Designing a minibinder for a clostridial co-chaperone DjlA N-terminal domain-containing protein

Target sequence: MLQDDYILRQIREMVRAVMKMLFQVSTVELTPDVIEDTDARQILTNLTDLADNGKIDEAENQLYEMTCDGDRQNLEIGLLFYYHLNGKDDEFLEASNFSREEIMMGIQDLAERYNLSGIAEAFRTEIL

Starting binder sequence: MSEAERRRARAIEFLESFLQVFRLMKGWLEYFERLRRRRERGGDDDDDARAERLDRRLQELRQSLPTIEQAAARAQFLLHRLRQ

The two are predicted to dock like this:
């Protein structure tokens, strides 16, 4: 559907813009290789493996628990996780009891937990 | 490339990315507003927790929008100056 394609692009471009802004990642495609730390990359792979097996809620719960501490690396993992979910078609998400709206809300939940009003502080730092 | 030139390039990239986030945020707000209106017309048999989460996310976007608009206006002004 044309509406579905619009939302797919909105999610993809939001993650790309935030990754570029906060992590200086400018690659065309956001793959796990974006994460240089091998342990962090493995964590992302474990989460996406769960999601690929239809266990999206379990993966999201694990992500939520690990993002409670405000670690910037975990924000990067979370953004890439939702980017991966956005690559699934609507049939897969629905069969997994999930939705594109929940991808959007999950990204917003990450933004809230990491207090991305620090975007203003990152903005000031980049000017200096 | 000099240090000053590297700082300028990073600032431009950051400001461009911030403005893109702002444009996308407005699109997300419009989408959540449409979704809420459809849910209201579709009746009251939906999960109250899902409806409350949508309302909370929408309220948070609306509340932060004026601050982000001010930052976007400043970002556009600085970007214009850096490109001259």
């Amino acid at each position: 559907m044309l509406q579905d394609d619009y939302i797919l692009r909105q999610i993809r471009e939001m993650v790309r813009a935030v990754m570029k802004m906060l992590f200086q990642v400018s690659t065309v495609e956001l793959t796990p290789d974006v994460i240089e730390d091998t342990d962090a990359r493995q964590i992302l792979t474990n989460l996406t493996d769960l999601a690929d097996n239809g266990k999206i809620d379990e993966a999201e719960n694990q992500l939520y628990e690990m993002t409670c501490d405000g670690d910037r690396q975990n924000l990067e993992i979370g953004l890439l996780f939702y980017y991966h979910l956005n690559g699934k078609d609507d049939e897969f998400l629905e069969a997994s009891n999930f939705s594109r709206e929940e991808i959007m809300m999950g990204i917003q939940d990450l933004a809230e937990r990491y207090n991305l009003s620090g975007i203003a502080e990152a903005f000031r730092t980049e000017i200096l | 490339m000099s240090e000053a030139e590297r700082r300028r390039a990073r600032a431009i990239e950051f400001l461009e990315s911030f403005l893109q986030v702002f444009r996308l945020m407005k699109g997300w707000l419009e989408y959540f507003e449409r979704l809420r209106r459809r849910r209201e017309r579709g009746g009251d048999d939906d999960d109250d927790a899902r409806a409350e989460r949508l309302d909370r996310r929408l309220q948070e976007l609306r509340q932060s929008l004026p601050t982000i608009e001010q930052a976007a206006a400043r970002a556009q002004f600085l970007l214009h100056r850096l490109r001259q």

All structures and binding outcomes here are computed predictions rather than measurements.

1. With W28F, the predicted complex is much more loosely bound than the starting design. W28, on the binder's first helix, lies against target Q10, I11, M14, M104 and I107. The smaller phenylalanine no longer reaches I11 or I107, and binder R57 loses a backbone hydrogen bond with target Q108. Poorer filling of this largely hydrophobic site probably contributes. The starting design remains the current lead.

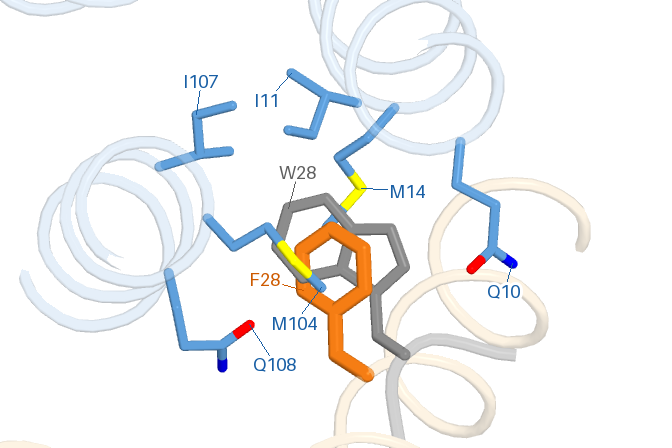
W28F near target I11, M14, M104 and I107, with the old side chain gray, the new one orange and target residues blue. In every panel, a dashed line is a polar contact in that particular model; the discussion ignores those that don't recur across predictions.

2. It would seem that F18Y leaves predicted affinity about where it was. Either ring on the first helix rests against target M21, and the added hydroxyl finds no hydrogen-bond partner on the target. The change is not kept.

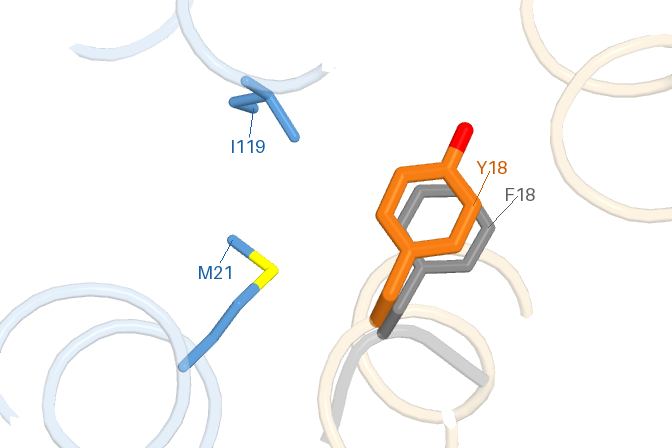
F18Y with target M21 and I119.

3. Y31W, L35Y and L78F yield a binder predicted to grip less firmly than the current lead. Binder W31 keeps the tyrosine's contacts with target I7, E101 and M104 but loses its hydrogen bond to E101. Y35 leans further onto E101, while F78, on the second helix, meets target R124 and L128. The larger rings may fit awkwardly, though no single change can be blamed. All are dropped.

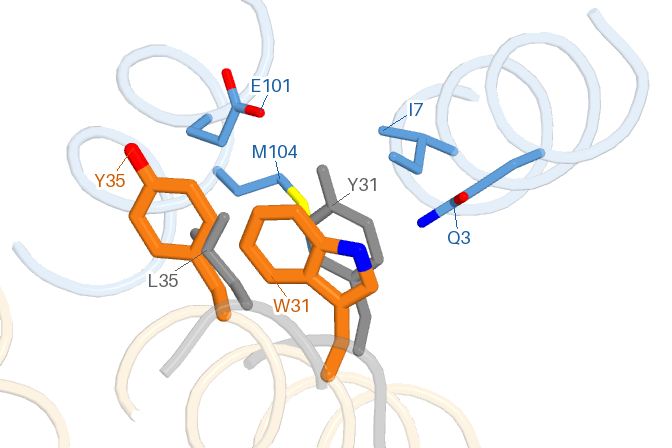
Y31W and L35Y with target Q3, I7, E101 and M104.

4. The predicted effect of L24Q is strongly negative. Binder L24, midway along the first helix, sits against target Q10, E13 and M14; with glutamine, the binder cannot be placed reliably on the target. Burying a polar amide costs its hydrogen bonds to water, which may explain why leucine suits this spot better. Leucine stays.

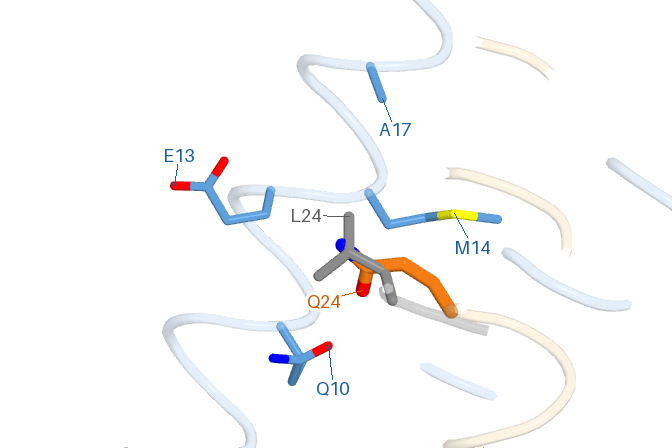
L24Q with target Q10, E13, M14 and A17.

5. Y31I seems to help binding in the model. The binder gives up its hydrogen bond from Y31 to target E101, but isoleucine stays against target I7 and M104 and adds Y6 and Q10. A compact, branched hydrophobic group appears to be worth more here than that bond. This design becomes the current lead.

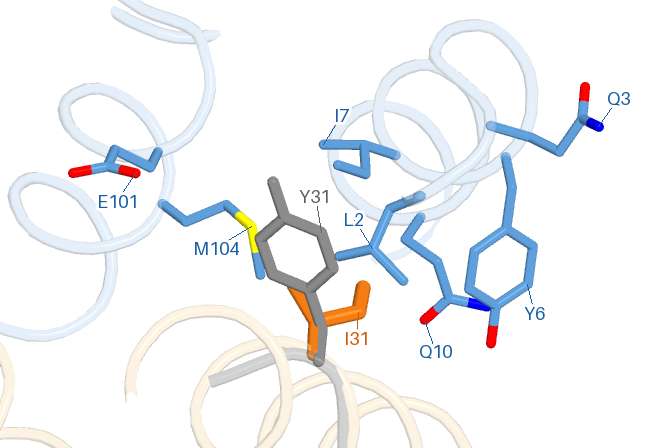
Y31I with target Y6, I7, Q10, E101 and M104.

6. With R10I, L24Y and L35A, the modelled complex is far more loosely bound. Binder position 10 has no lasting target contact either way, A35 still touches target E101, and Y24 has the same neighbors as leucine: target Q10, E13 and M14. The contacts do not explain the drop. Given trial 4, a bulky ring with a polar tip at 24 is a suspect, but it is not tested alone. None is kept.

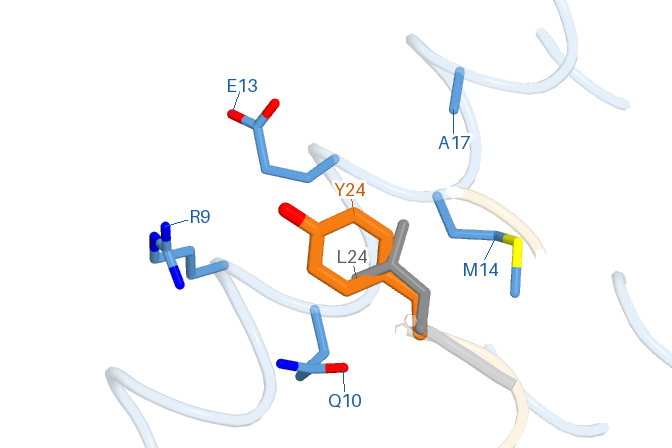
L24Y with target Q10, E13, M14 and A17.

7. It would seem that I31H, R38E and R74E leave predicted affinity lower. Binder H31 restores a hydrogen bond to target E101 but loses Y6 and Q10. Position 38 stays clear of the target, while binder E74 forms a salt bridge with target R124. New polar bonds thus need not bring a gain. Undoing the fit of I31 is a plausible but unisolated cause, and the current lead stands.

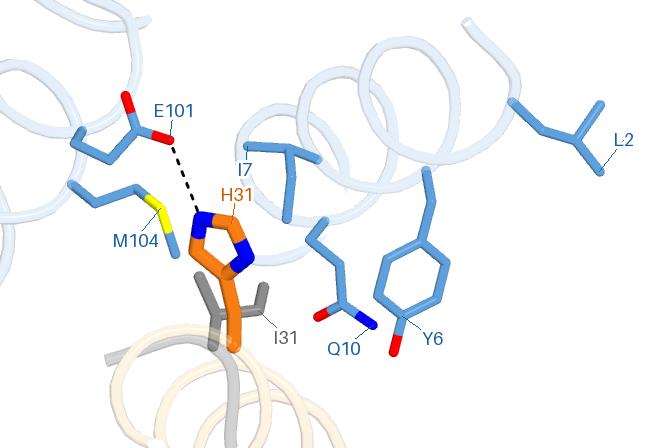
I31H with target Y6, I7, Q10, E101 and M104.

8. F18Y, W28M and R38E yield a binder expected to grip much less firmly. Binder M28 keeps target M14 and M104 but loses Q10, I11 and I107, including the tryptophan's hydrogen bond to the Q10 backbone, and the binder shifts on the target. Since F18Y was neutral earlier and position 38 makes no stable contact, losing the broad ring is the likeliest cause. All are discarded.

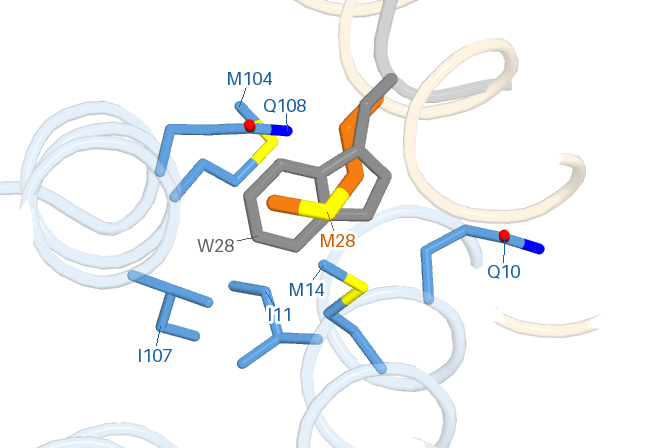
W28M with target Q10, I11, M14, M104 and I107.

9. The predicted effect of W28F, now in the presence of I31, is negative. This time phenylalanine touches the same target residues as tryptophan, including I11 and I107. However, it has no ring NH to donate to the target's Q10 backbone, and binder R57 again loses its backbone bond with target Q108. Those losses and the smaller ring may account for the result. W28 stays.

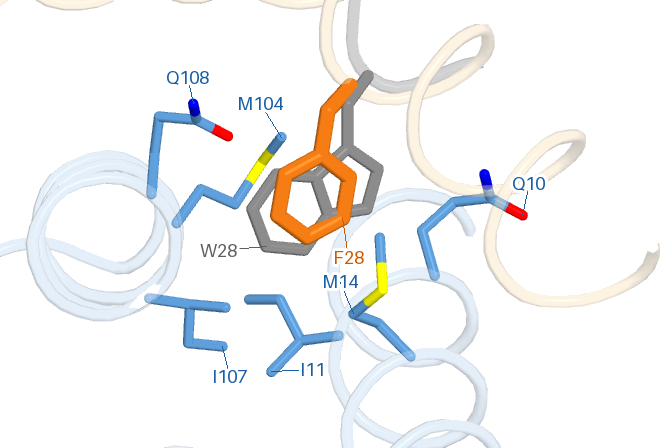
W28F with target Q10, I11, M14, I107 and Q108.

10. M25L seems not to matter for predicted binding. Methionine at this first-helix position only grazes target M14, and leucine makes fuller contact. The site appears to accept either hydrophobic side chain, and the change is not kept.

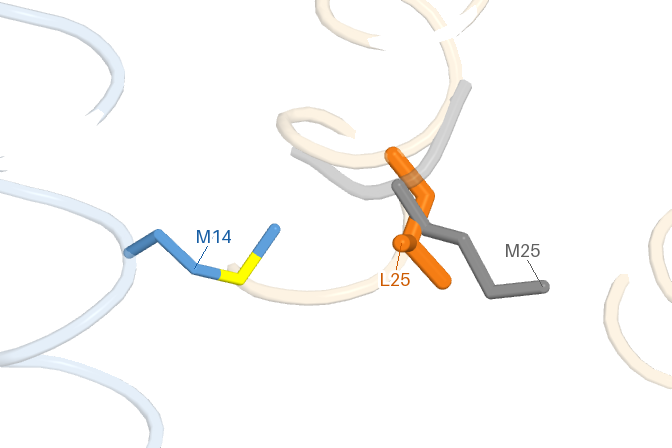
M25L with target M14.

11. With G27S, W28F and L78E, the predicted complex is more tightly bound. Binder S27 hydrogen-bonds to target Y6 and Q10, which glycine only brushed. F28 loses I11 and the backbone bond to Q10 but holds the rest of its site. On the second helix, E78 replaces a leucine that hardly reached the target, lying against R124 and L128 and forming a salt bridge with R124.

W28F alone was unfavorable on this same design, so the gain presumably comes from one or both of the other changes, or from the combination. Serine may make up for the lost bond to Q10. All three enter the current lead.

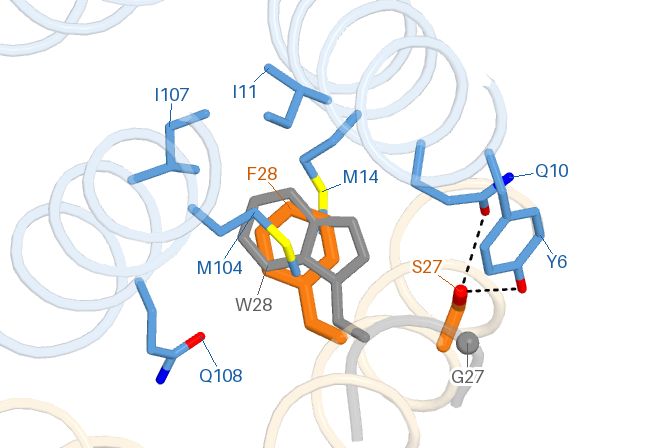
G27S and W28F with target Y6, Q10, M14, M104 and I107.

12. It would seem that L15A, M25I and F28A leave predicted affinity far lower. No dependable binding arrangement emerges. Binder L15 had rested against target R124 and L128, M25 had grazed M14 and L116, and F28 had filled the site between M14, M104 and I107. The alanines remove much hydrophobic surface, probably most damagingly at 28, though the effects cannot be separated. None is kept.

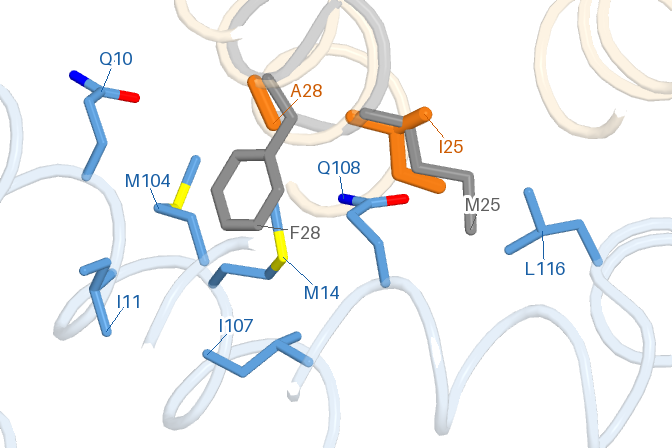
F28A and M25I with target M14, M104, I107 and L116.

13. F22L, R50H and R53I yield a binder predicted to hold the target less firmly. On the binder's second helix, H50 loses the arginine's salt bridge to target E102 and hydrogen bond to the N97 backbone. I53 still touches target M105 but cannot pair with target E60 or E102. Binder L22 loses only a faint contact with S117. Removing positive charge beside this acidic patch is the likely cost, and the changes are dropped.

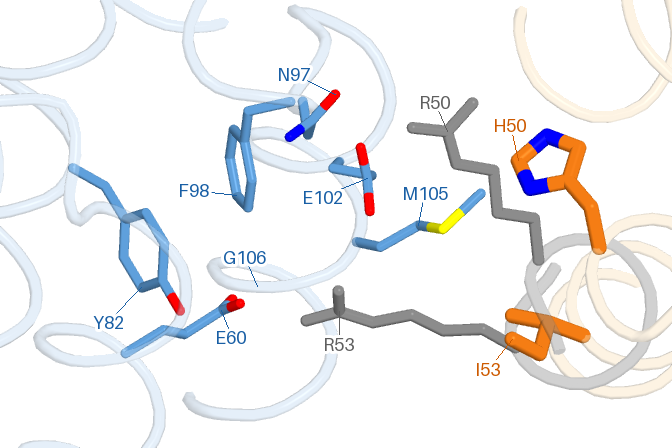
R50H and R53I with target E60, N97, E102 and M105.

14. The computed effect of F28L, L35Y and R50K is strongly negative, and the model finds no trustworthy placement for the binder. Before the changes, binder L35 touched target E101 and R50 paired with E102. Lysine preserves the charge, whereas leucine removes the ring that lay against target M14, M104 and I107. Trials 8 and 12 make that a reasonable suspect, although L35Y also belonged to an unfavorable set earlier. The current lead stands.

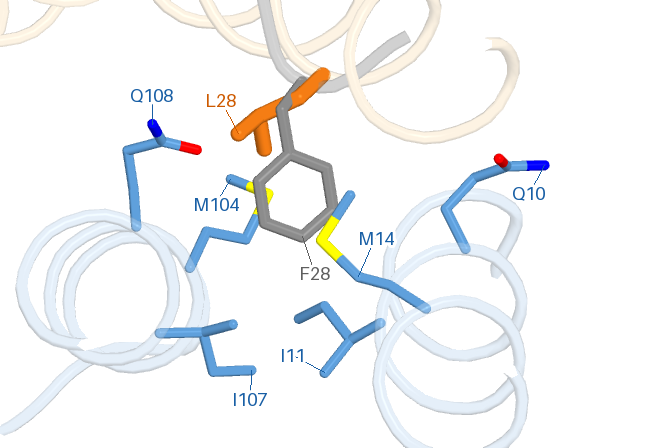
F28L with target Q10, M14, M104 and I107.

15. Q20V seems to make little difference to modelled binding. Both side chains on the first helix touch target A17, so the amide appears dispensable. Binder E78 also loses its salt bridge to target R124 without evident cost, which cautions against crediting that bridge for trial 11. Q20 stays.

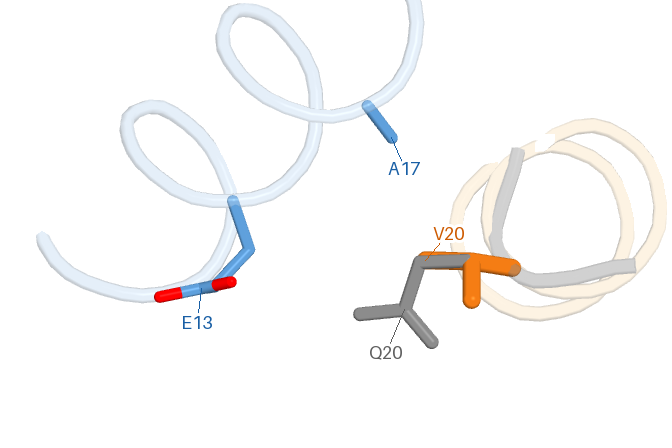
Q20V with target E13 and A17.

16. With F14V, R57T and R74V, the predicted complex is about as tightly bound. Binder V14 keeps target F123 but loses M21, R124 and I127. T57 and V74 give up salt bridges to target D109 and E121, respectively, though V74 also removes a positive charge near target R124. Neighbors may compensate: binder L15 reaches I127, F18 reaches F123, and R53 pairs with D109. The changes are not kept.

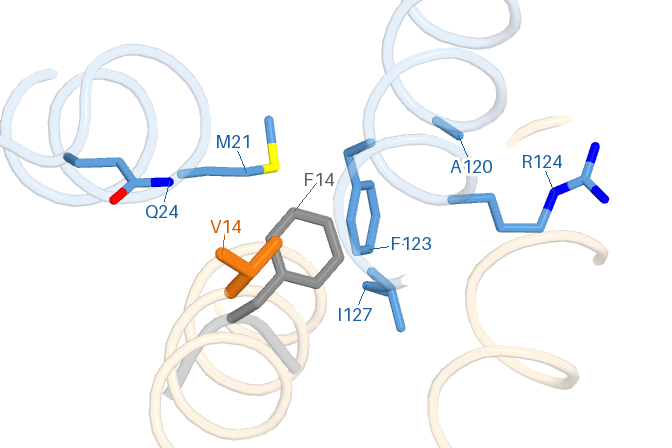
F14V with target M21, F123, R124 and I127.

17. It would seem that F18M leaves predicted affinity higher. Binder M18 touches target M21, A120 and R124, just as phenylalanine does, so the contacts alone do not explain the gain. A flexible chain may settle among them better than the rigid ring of phenylalanine or tyrosine. This design becomes the current lead.

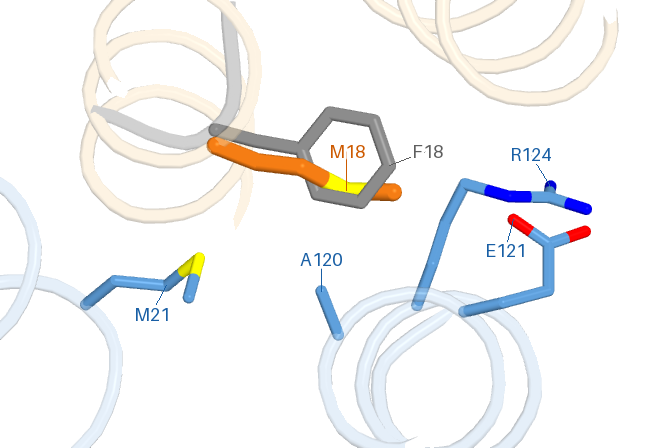
F18M with target M21, A120, E121 and R124.

18. L24M, F32W and R57H yield a binder expected to grip about as firmly as the current lead. Binder M24 keeps target Q10, E13 and M14, consistent with a preference for nonpolar, nonaromatic chains there. W32 stays against target M104 and M105, reaches E101 and hydrogen-bonds to Q108. H57 trades the salt bridge with target D109 for hydrogen bonds with D109 and Q108. Gains and losses may cancel, and none is kept.

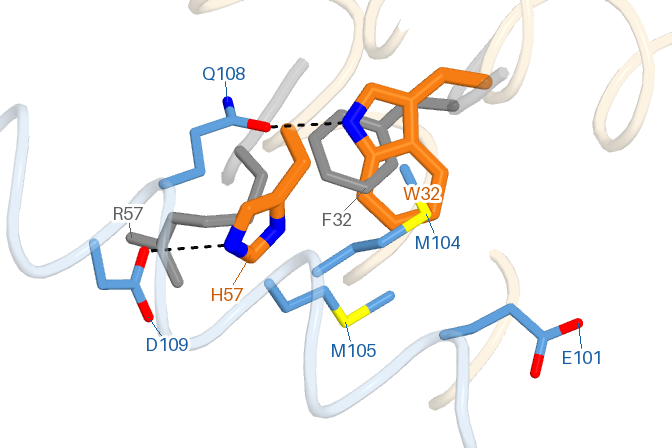
F32W and R57H with target M104, M105, Q108 and D109.

19. The predicted effect of S17A, R50K and R57V is roughly neutral. Binder A17 still touches target K20 and M21. K50 loses the bond to the target's N97 backbone but keeps the salt bridge with E102, unlike histidine in trial 13. V57 stays against target M105 and Q108, while binder R53 and R56 take over pairing with D109. Nearby positive charges seem able to stand in for one another. The current lead is unchanged.

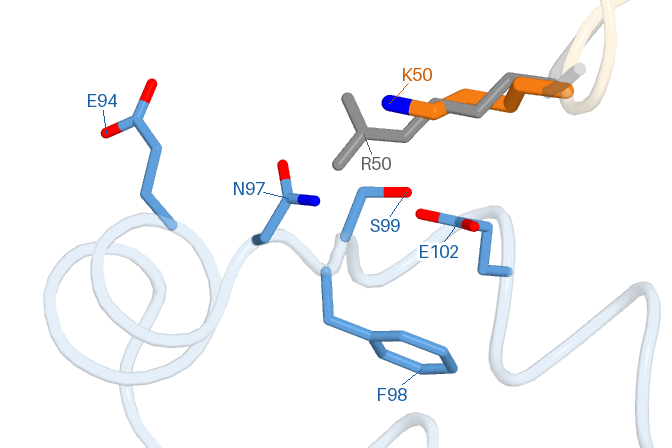
R50K with target N97, F98 and E102.

The best design is that of trial 17, carrying F18M, G27S, W28F, Y31I and L78E. It is predicted to bind far better than the start, and its interface is modelled with confidence.

Final binder sequence: MSEAERRRARAIEFLESMLQVFRLMKSFLEIFERLRRRRERGGDDDDDARAERLDRRLQELRQSLPTIEQAAARAQFELHRLRQ

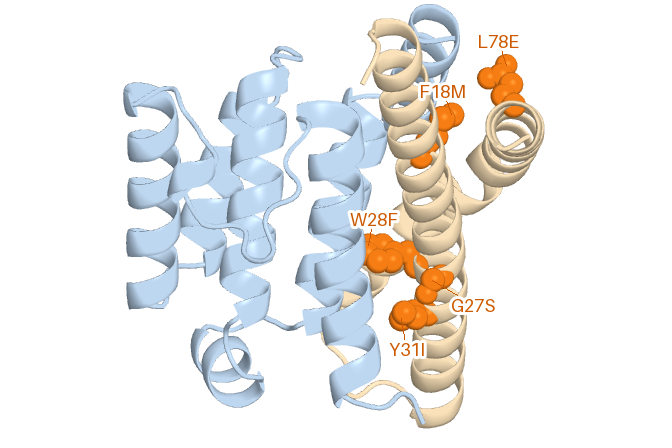
The final complex, with the target pale blue, the binder pale orange and side chains that differ from the start as orange spheres.

The predictions favor a hydrophobic face along the binder's first helix. Position 28 wants an aromatic ring against target M14, M104 and I107: tryptophan does better when compared directly, while phenylalanine works in the company of S27 and E78. Position 24 favors leucine, or perhaps methionine, beside target M14. Position 31 favors compact isoleucine against target Y6, I7 and M104, and position 18 favors flexible methionine among target M21, A120 and R124.

Around this core, the favored design has a small hydrogen-bonding serine at 27 facing target Y6 and Q10, and glutamate at 78 beside target R124, though their separate contributions are unknown. The second helix appears to need positive charge near target E102, supplied by positions 50 and 53. Positions 20, 25 and 57 are more forgiving.

The predictions argue against glutamine at 24 and, less directly because other changes came with them, against tyrosine at 24, nonaromatic residues at 28, tryptophan or histidine at 31, and removing both charges at 50 and 53. An extra hydrogen bond or salt bridge is no guarantee of better predicted binding, especially when it costs hydrophobic fit.